Interviewer: The target is a bacterial CBS domain-containing protein, with the sequence: MYSRVEDILKEKGNQIWSVSPDDTLLTTLLKLAEKNVGALLVMDGERIAGIVSERDIVREIALHRACVLDAPIKAFMTEDVITVNSQTTVDECMQLMTRAHIRHLPVVEGGKLVGIISIGDVVKKVIEGQASMIDDLEGYITGDKFGR

The starting binder is a nanobody, numbered sequentially along its chain: EVQLVESGGGLVEAGGSLRLSCVASGLTSRIKTMAWFRQVPGQEREFVSHILWNLGITYYADSVKGRFTISRDNAKNAMYLQMNELKPDDTAVYYCAAMKSKFFGPLDPEELDFWGQGTQVTVSS

Predicted structure:
């Protein structure tokens, strides 16, 4: 019923991949590929300066009709990031992502960054919950749960 | 540099309604999230509701969900809390609060940057 962000982090892990605002587009692309992730946090010290995603980079290159590998990643990042905490429910995250048109949420606990979740992570958790509910309902229908 | 002023508190019978207002002034462009908290004497401040200022996306504590509605008026730099179906347990000092970052979910008081002075809400049985 109420899977929470902490449940996603337990399965996915708490690893956070980031770059600094002055890191180049090339450095960022290499890290996205190496870590096999769709987005990176842009960190200025302990502060979340923004998020940069593969989608954002592709869009910017297409709009400018150019790929400037030495450009600083702060030129490509999305600022004013919405964060959640580990107690926010998966359903609440899905509603937020839909309403705000965002695909990634940094997770902050006690003012400190503890993880990042994607819409893919959220959807996977919703699907797993639905599959578990279907299994329980099938048990009631077949009588397995009633000791038949 | 950001000032928050609450109003609209008072005495109301159980089952009644009350609307709180919070007007923000000063460097209000810095505000990204506004929230309501409440406090019973001798207890810590309890999160009630918040709104993401630019997007209008709302979040409610379970204890008030379905009964309270947070809203905003950008032209007046004002936030409102419509409190319906009030219970004696809702008796508290209600605080307006704001923060410089966008956050969605339950908030702890330590995460807020600016606070109002509070307005008393008393619900009689």
């Amino acid at each position: 019923m109420y899977s929470r962000v902490e449940d996603i982090l337990k399965e996915k892990g708490n690893q956070i991949w980031s770059v600094s605002p002055d890191d180049t587009l090339l450095t960022t692309l290499l890290k996205l590929a190496e870590k096999n992730v769709g987005a990176l946090l842009v960190m200025d010290g302990e502060r979340i300066a923004g998020i940069v995603s593969e989608r954002d980079i592709v869009r910017e290159i297409a709009l400018h009709r150019a790929c400037v590998l030495d450009a600083p990643i702060k030129a490509f990042m999305t600022e004013d990031v919405i964060t959640v905490n580990s107690q926010t429910t998966v359903d609440e995250c899905m509603q937020l992502m839909t309403r705000a048109h965002i695909r990634h949420l940094p997770v902050v606990e006690g003012g400190k960054l503890v993880g990042i979740i994607s819409i893919g992570d959220v959807v996977k958790k919703v699907i797993e919950g639905q599959a578990s509910m279907i299994d329980d309902l099938e048990g009631y229908i077949t009588g397995d749960k009633f000791g038949r | 540099e950001v000032q928050l002023v609450e109003s609209g508190g008072g005495l109301v019978e159980a089952g009644g309604s009350l609307r709180l207002s919070c007007v923000a002034s000063g460097l209000t462009s810095r505000i990204k999230t506004m929230a309501w908290f409440r406090q019973v004497p001798g207890q810590e401040r309890e999160f009630v509701s918040h709104i993401l200022w630019n997007l209008g996306i709302t979040y409610y504590a379970d204890s008030v969900k379905g009964r309270f509605t947070i809203s905003r008026d950008n032209a007046k730099n004002a936030m409102y809390l419509q409190m319906n179906e009030l219970k004696p347990d809702d008796t508290a000092v209600y605080y307006c609060a704001a923060m410089k970052s966008k956050f969605f979910g339950p908030l702890d008081p330590e995460e807020l940057d600016f606070w109002g002075q509070g307005t008393q809400v008393t619900v009689s049985s």

All structures and binding effects here are computed, not measured.

The first variant changes the binder's leucine 52 to tryptophan, lysine 102 to tyrosine and proline 106 to threonine. What happens?

Designer: It gives a large predicted loss against the starting design, our reference. Originally, Leu52 in CDR2 rests against the target's Ile82. In CDR3, Lys102 lies along the target's Asp80 and Ile82, and Pro106's backbone hydrogen-bonds to its Asn85. The variant has no reliable docked position, and the edits' effects can't be separated.

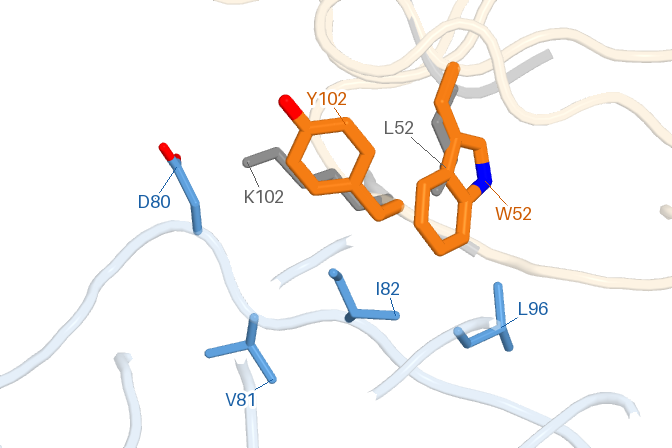
Lysine 102 to tyrosine and leucine 52 to tryptophan near the target's Asp80, Ile82 and Leu96, with old side chains gray, new ones orange and target residues blue. The close-ups each come from a single predicted structure, whose polar contacts are dashed; some don't hold up in repeat predictions, and the text doesn't count them.

Interviewer: What about leucine 52 to proline, leucine 55 to isoleucine and tyrosine 59 to leucine, all in CDR2?

Designer: Predicted binding is reduced. In the reference, Leu55 grazes the target's Ile82 and Ala100, while Tyr59 hydrogen-bonds to its Glu92. A leucine side chain can't make that bond, and proline may distort the loop, but the variant's placement is too uncertain to tell.

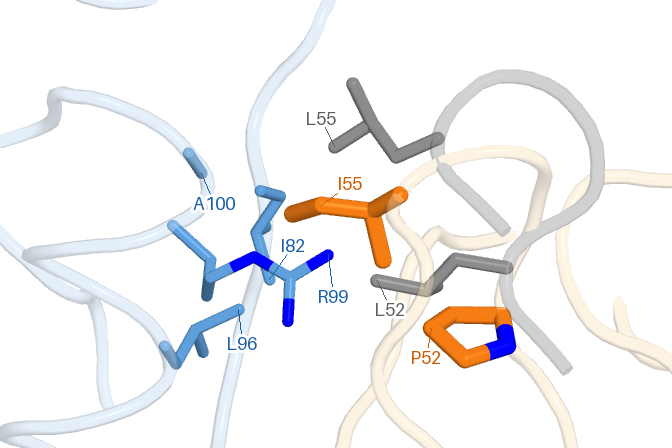
Leucine 55 to isoleucine and leucine 52 to proline, beside the target's Ile82, Leu96, Arg99 and Ala100.

Interviewer: And phenylalanine 103 to tyrosine alone?

Designer: This is expected to be a weaker binder. The CDR3 ring lies across the target's Thr83, Val84 and Asn85. Tyrosine adds only a hydroxyl, and with no dependable model of the complex, the cause is unclear.

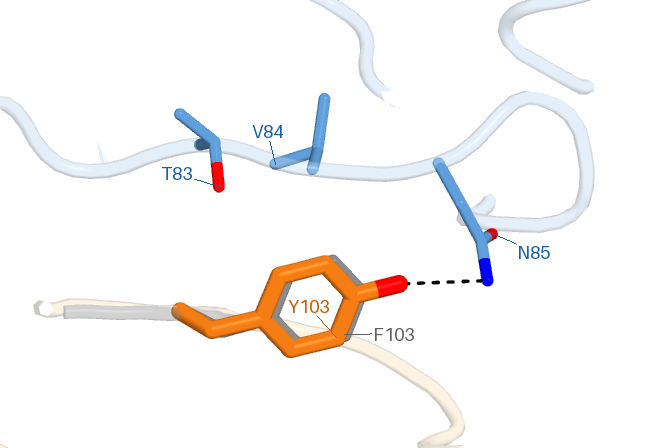
Phenylalanine 103 to tyrosine, by the target's Thr83, Val84 and Asn85.

Interviewer: Next door, how does phenylalanine 104 to arginine fare?

Designer: Predicted binding is sharply reduced. Phe104 pairs its backbone with the target's Thr83 and sets its ring against Glu92 and Leu96 of a target helix. Arginine's contacts can't be resolved, but a charged group probably suits the greasy surface of Leu96 poorly.

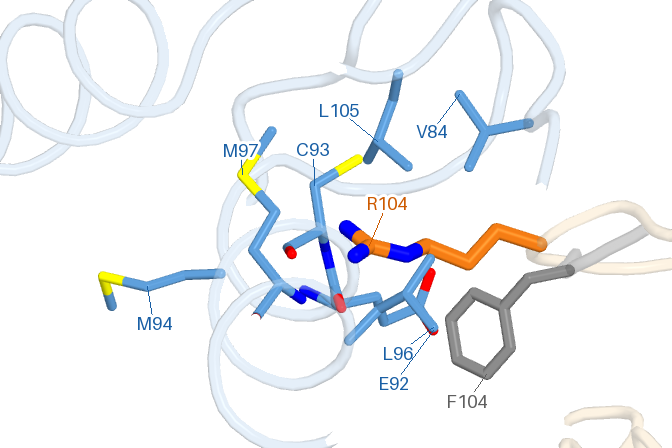
Phenylalanine 104 to arginine, overlaid on the reference pose near the target's Val84, Glu92 and Leu96.

Interviewer: Suppose we combine lysine 102 to histidine, phenylalanine 103 to serine and phenylalanine 104 to isoleucine?

Designer: The result is a large predicted loss. This stretch normally runs alongside the target's Thr83, held by backbone hydrogen bonds from positions 102 and 104. The variant finds no convincing fit. Removing both phenylalanine rings may strip away too much packing, though no single edit can be blamed.

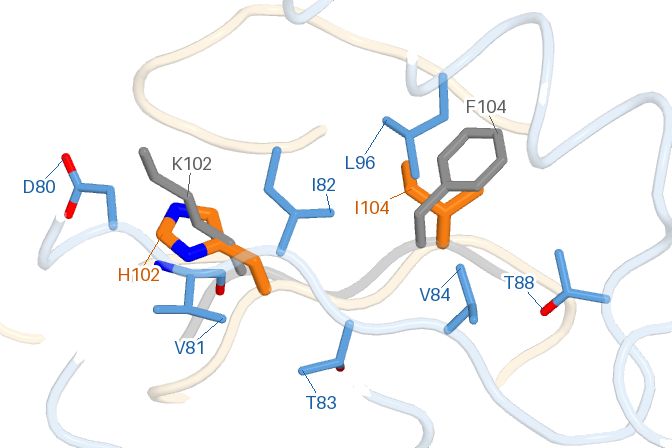
Phenylalanine 104 to isoleucine and lysine 102 to histidine, near the target's Asp80, Ile82, Thr83 and Leu96.

Interviewer: Back in CDR2, what does asparagine 54 to serine do?

Designer: Predicted binding is improved, and this variant becomes the reference. Neither residue keeps a consistent contact with the target. Elsewhere, the binder's Ile57 leaves the target's Ala100, Tyr59 loses its hydrogen bond to Glu92, and Lys102 drops a bond to Thr83. The contacts don't explain the improvement; an effect on loop shape is possible.

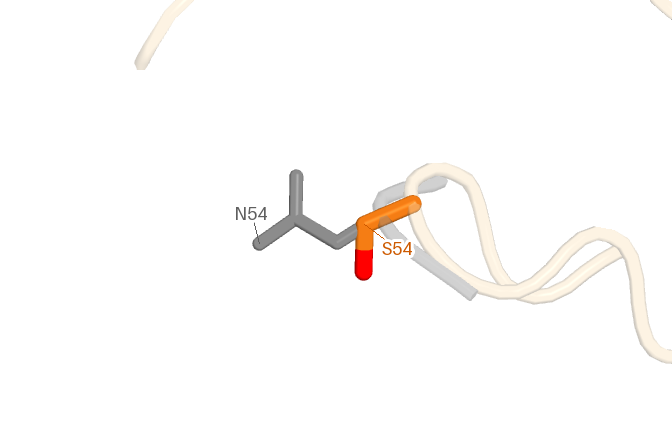
Asparagine 54 to serine, with no target residue near enough to draw.

Interviewer: From there, what about leucine 52 to alanine, tyrosine 59 to phenylalanine and phenylalanine 104 to tyrosine?

Designer: That is expected to be a much weaker binder. In the reference, Leu52 brushes the target's Ile82 and Leu96, Tyr59 leans on Glu92, and Phe104 nestles among Val84, Thr88, Glu92 and Leu96. Alanine might leave a gap, or the hydroxyl at 104 might crowd that site, but the variant can't be placed reliably.

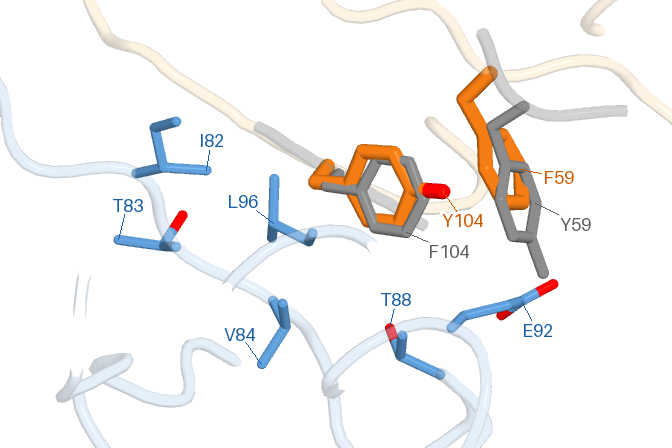
Phenylalanine 104 to tyrosine and tyrosine 59 to phenylalanine, around the target's Thr88, Glu92 and Leu96.

Interviewer: How does phenylalanine 103 to tyrosine do with Ser54 present?

Designer: Again there is a predicted loss. Tyr103 stays against the target's Thr83 and Val84, and swaps packing against Asn85 for a hydrogen bond. Meanwhile the binder's Phe104 loses a backbone bond to the target's Thr88. A new hydrogen bond needn't be a net benefit, since both partners must give up water.

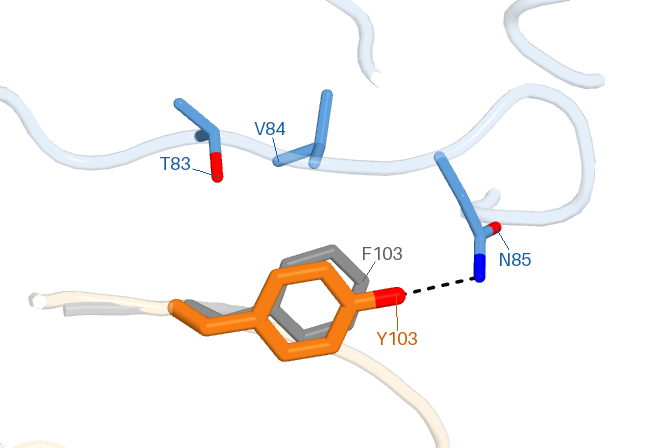
Phenylalanine 103 to tyrosine, alongside the target's Thr83, Val84 and Asn85.

Interviewer: And that same edit together with leucine 52 to phenylalanine and glutamate 111 to serine?

Designer: This brings a predicted gain, and all three edits enter the reference. Phe52 sits firmly against the target's Ile82, which leucine only skimmed. Tyr103 now both touches and hydrogen-bonds to the target's Asn85, and Lys102 regains its bond to Thr83. In CDR3, Ser111 gives up glutamate's faint contact with the target's Gly110. Also gone are Tyr59's contact with Glu92 and the backbone bonds from Phe104 to Thr88 and Pro106 to Asn85. Fuller hydrophobic packing at 52 may help, but no variant isolates it.

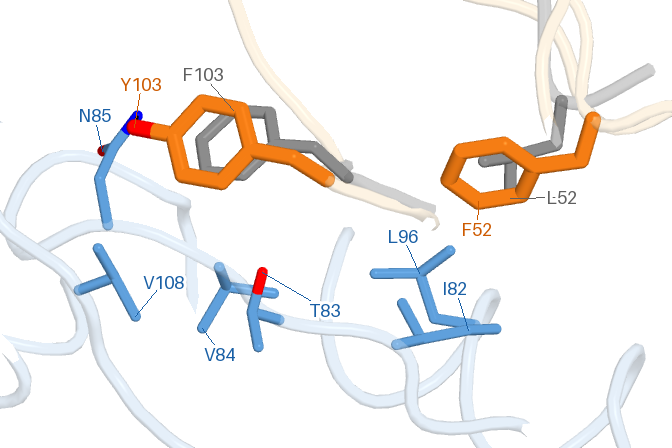
Phenylalanine 103 to tyrosine and leucine 52 to phenylalanine, near the target's Ile82, Thr83, Asn85 and Leu96.

Interviewer: What does phenylalanine 104 to leucine do?

Designer: Predicted binding is greatly reduced. Leucine keeps the backbone pairing with the target's Thr83 and still meets Leu96, but no longer reaches Thr88 or Glu92. Being hydrophobic seems insufficient here; the site appears to need the broad ring.

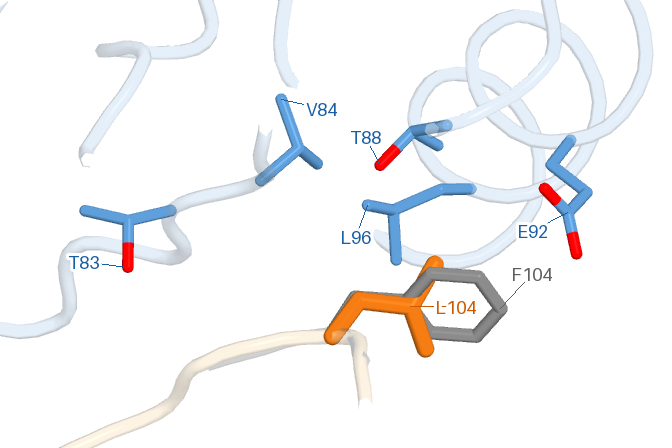
Phenylalanine 104 to leucine, among the target's Thr83, Thr88, Glu92 and Leu96.

Interviewer: And phenylalanine 104 to lysine?

Designer: A much weaker binder is expected, with no trustworthy bound arrangement. Lysine could in principle pair with the target's Glu92, but its thin, charged chain probably can't replace a ring spanning Thr88, Glu92 and Leu96. That fits the arginine result.

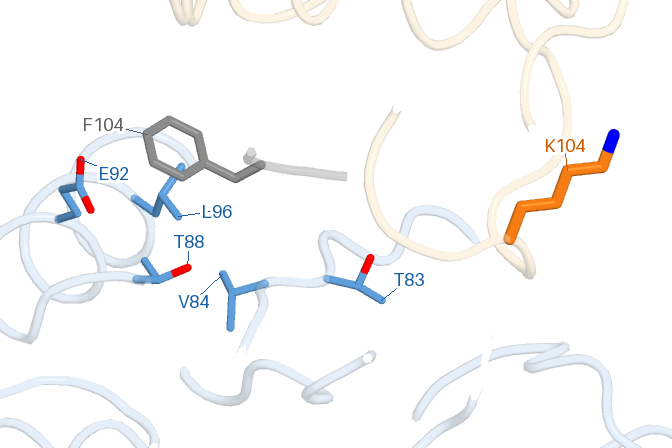
Phenylalanine 104 to lysine, overlaid on the reference pose near the target's Thr88, Glu92 and Leu96.

Interviewer: What happens with leucine 55 to glutamate?

Designer: Predicted binding is improved, so Glu55 joins the reference. Like leucine, it rests against the target's Ala100, and it adds a backbone hydrogen bond to Arg99. It also comes near the target's Asp80, a like charge that would ordinarily repel it. The new bond may contribute, although any residue could offer that backbone.

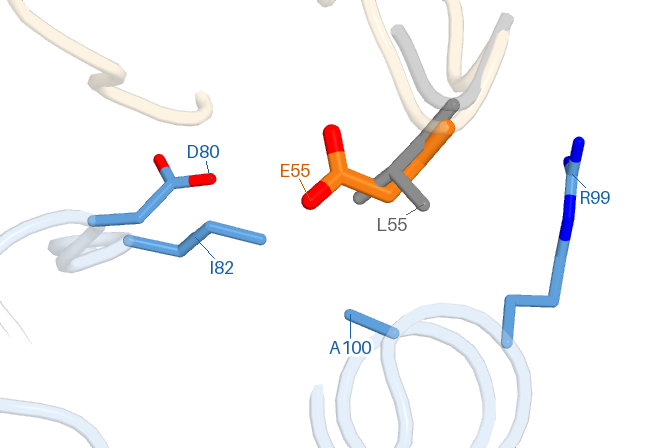
Leucine 55 to glutamate, near the target's Asp80, Ile82, Arg99 and Ala100.

Interviewer: How about lysine 102 to isoleucine?

Designer: It produces a large predicted loss. Isoleucine keeps the packing against the target's Asp80 and Ile82 and the bonds to Thr83, but can't form the salt bridge Lys102 makes with Asp80 in this reference. The binder's Lys32, in CDR1, pairs with Asp80 instead, and Glu55 is no longer close to it. Neither change appears to make up for the missing charge.

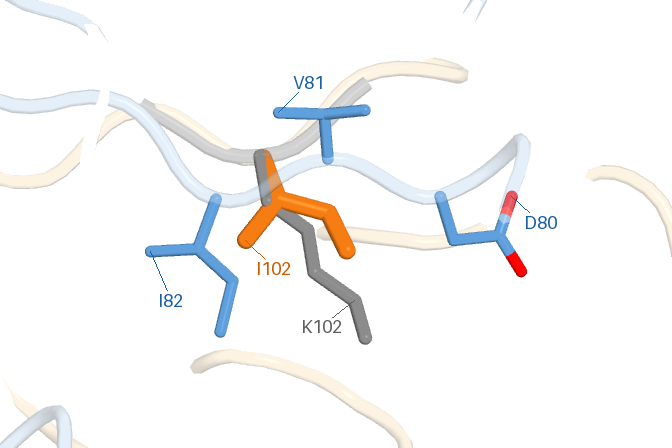
Lysine 102 to isoleucine, beside the target's Asp80, Val81 and Ile82.

Interviewer: What if we shorten glutamate 55 to aspartate?

Designer: Predicted binding is reduced. Aspartate keeps the backbone bond to the target's Arg99 and stays near Asp80, but loses touch with Ala100. The shorter chain seems to retain the repulsion while giving up packing.

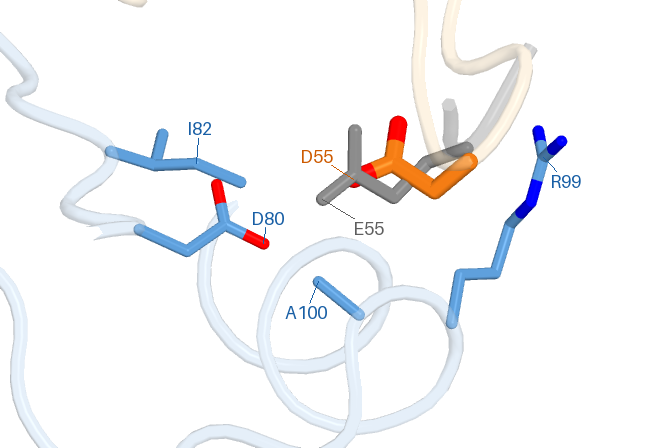
Glutamate 55 to aspartate, with the target's Asp80, Ile82, Arg99 and Ala100.

Interviewer: And glutamate 55 to tyrosine?

Designer: The predicted loss is large. Tyrosine preserves the bond to the target's Arg99 and the contact with Ala100, and removes the like-charge pairing with Asp80, so the contacts don't account for it. Perhaps this spot prefers glutamate's combination of length, flexibility and charge, which leucine, aspartate and tyrosine each lack.

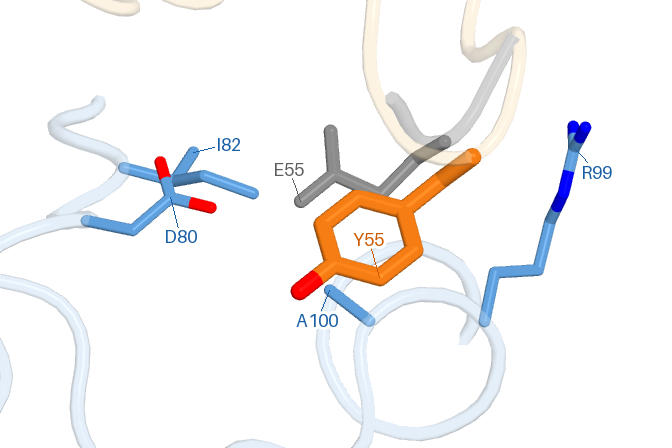
Glutamate 55 to tyrosine, by the target's Asp80, Ile82, Arg99 and Ala100.

Interviewer: What about lysine 102 to threonine?

Designer: This variant is expected to be a far weaker binder. Threonine holds on to the target's Ile82 and Thr83 and adds a hydrogen bond to the backbone of Val81, but loses both packing and salt bridge with Asp80. Once more the binder's Lys32 takes up Asp80 and Glu55 is no longer near it. Together with isoleucine, this suggests position 102 needs a long, positive side chain.

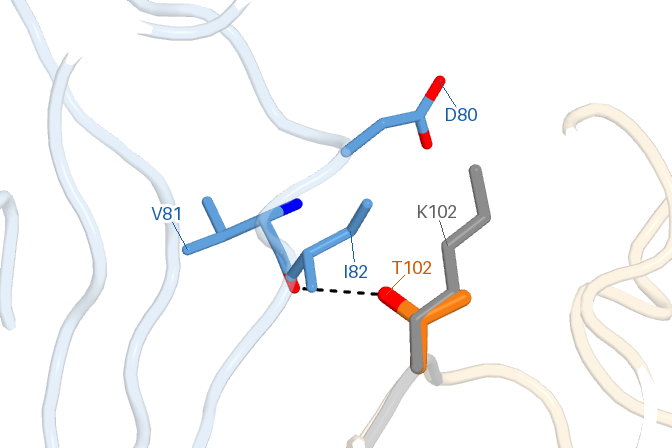
Lysine 102 to threonine, next to the target's Asp80, Val81 and Ile82.

Interviewer: Which design comes out best overall?

Designer: The one carrying leucine 52 to phenylalanine, asparagine 54 to serine, leucine 55 to glutamate, phenylalanine 103 to tyrosine and glutamate 111 to serine. It shows a large predicted gain over the start, with a confidently modelled interface.

Its sequence is: EVQLVESGGGLVEAGGSLRLSCVASGLTSRIKTMAWFRQVPGQEREFVSHIFWSEGITYYADSVKGRFTISRDNAKNAMYLQMNELKPDDTAVYYCAAMKSKYFGPLDPESLDFWGQGTQVTVSS

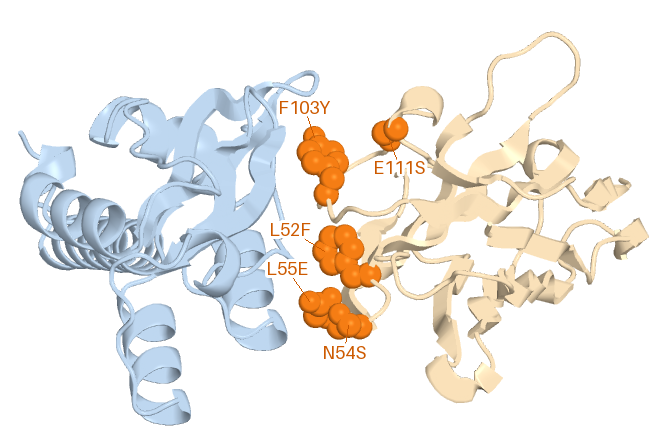
The whole final complex, with the target pale blue, the binder pale orange and side chains that differ from the start as orange spheres.

Interviewer: So what does this target want from a binder?

Designer: The predictions favor a CDR3 whose backbone pairs with the target's Thr83 at positions 102 and 104. They favor lysine at 102, bridging to the target's Asp80, and phenylalanine at 104, covering Thr88, Glu92 and Leu96. Between them, Tyr103 hydrogen-bonds to Asn85, but it is favored only in company with Phe52 and Ser111.

In CDR2, the preferred design sets Phe52 against the target's Ile82, Ile57 against Leu96 and Arg99, and Glu55 against Ala100 with a backbone bond to Arg99. Serine is favored at 54 despite having no lasting contact.

The predictions argue against smaller or positively charged residues at 104, short neutral ones at 102, and aspartate or tyrosine at 55.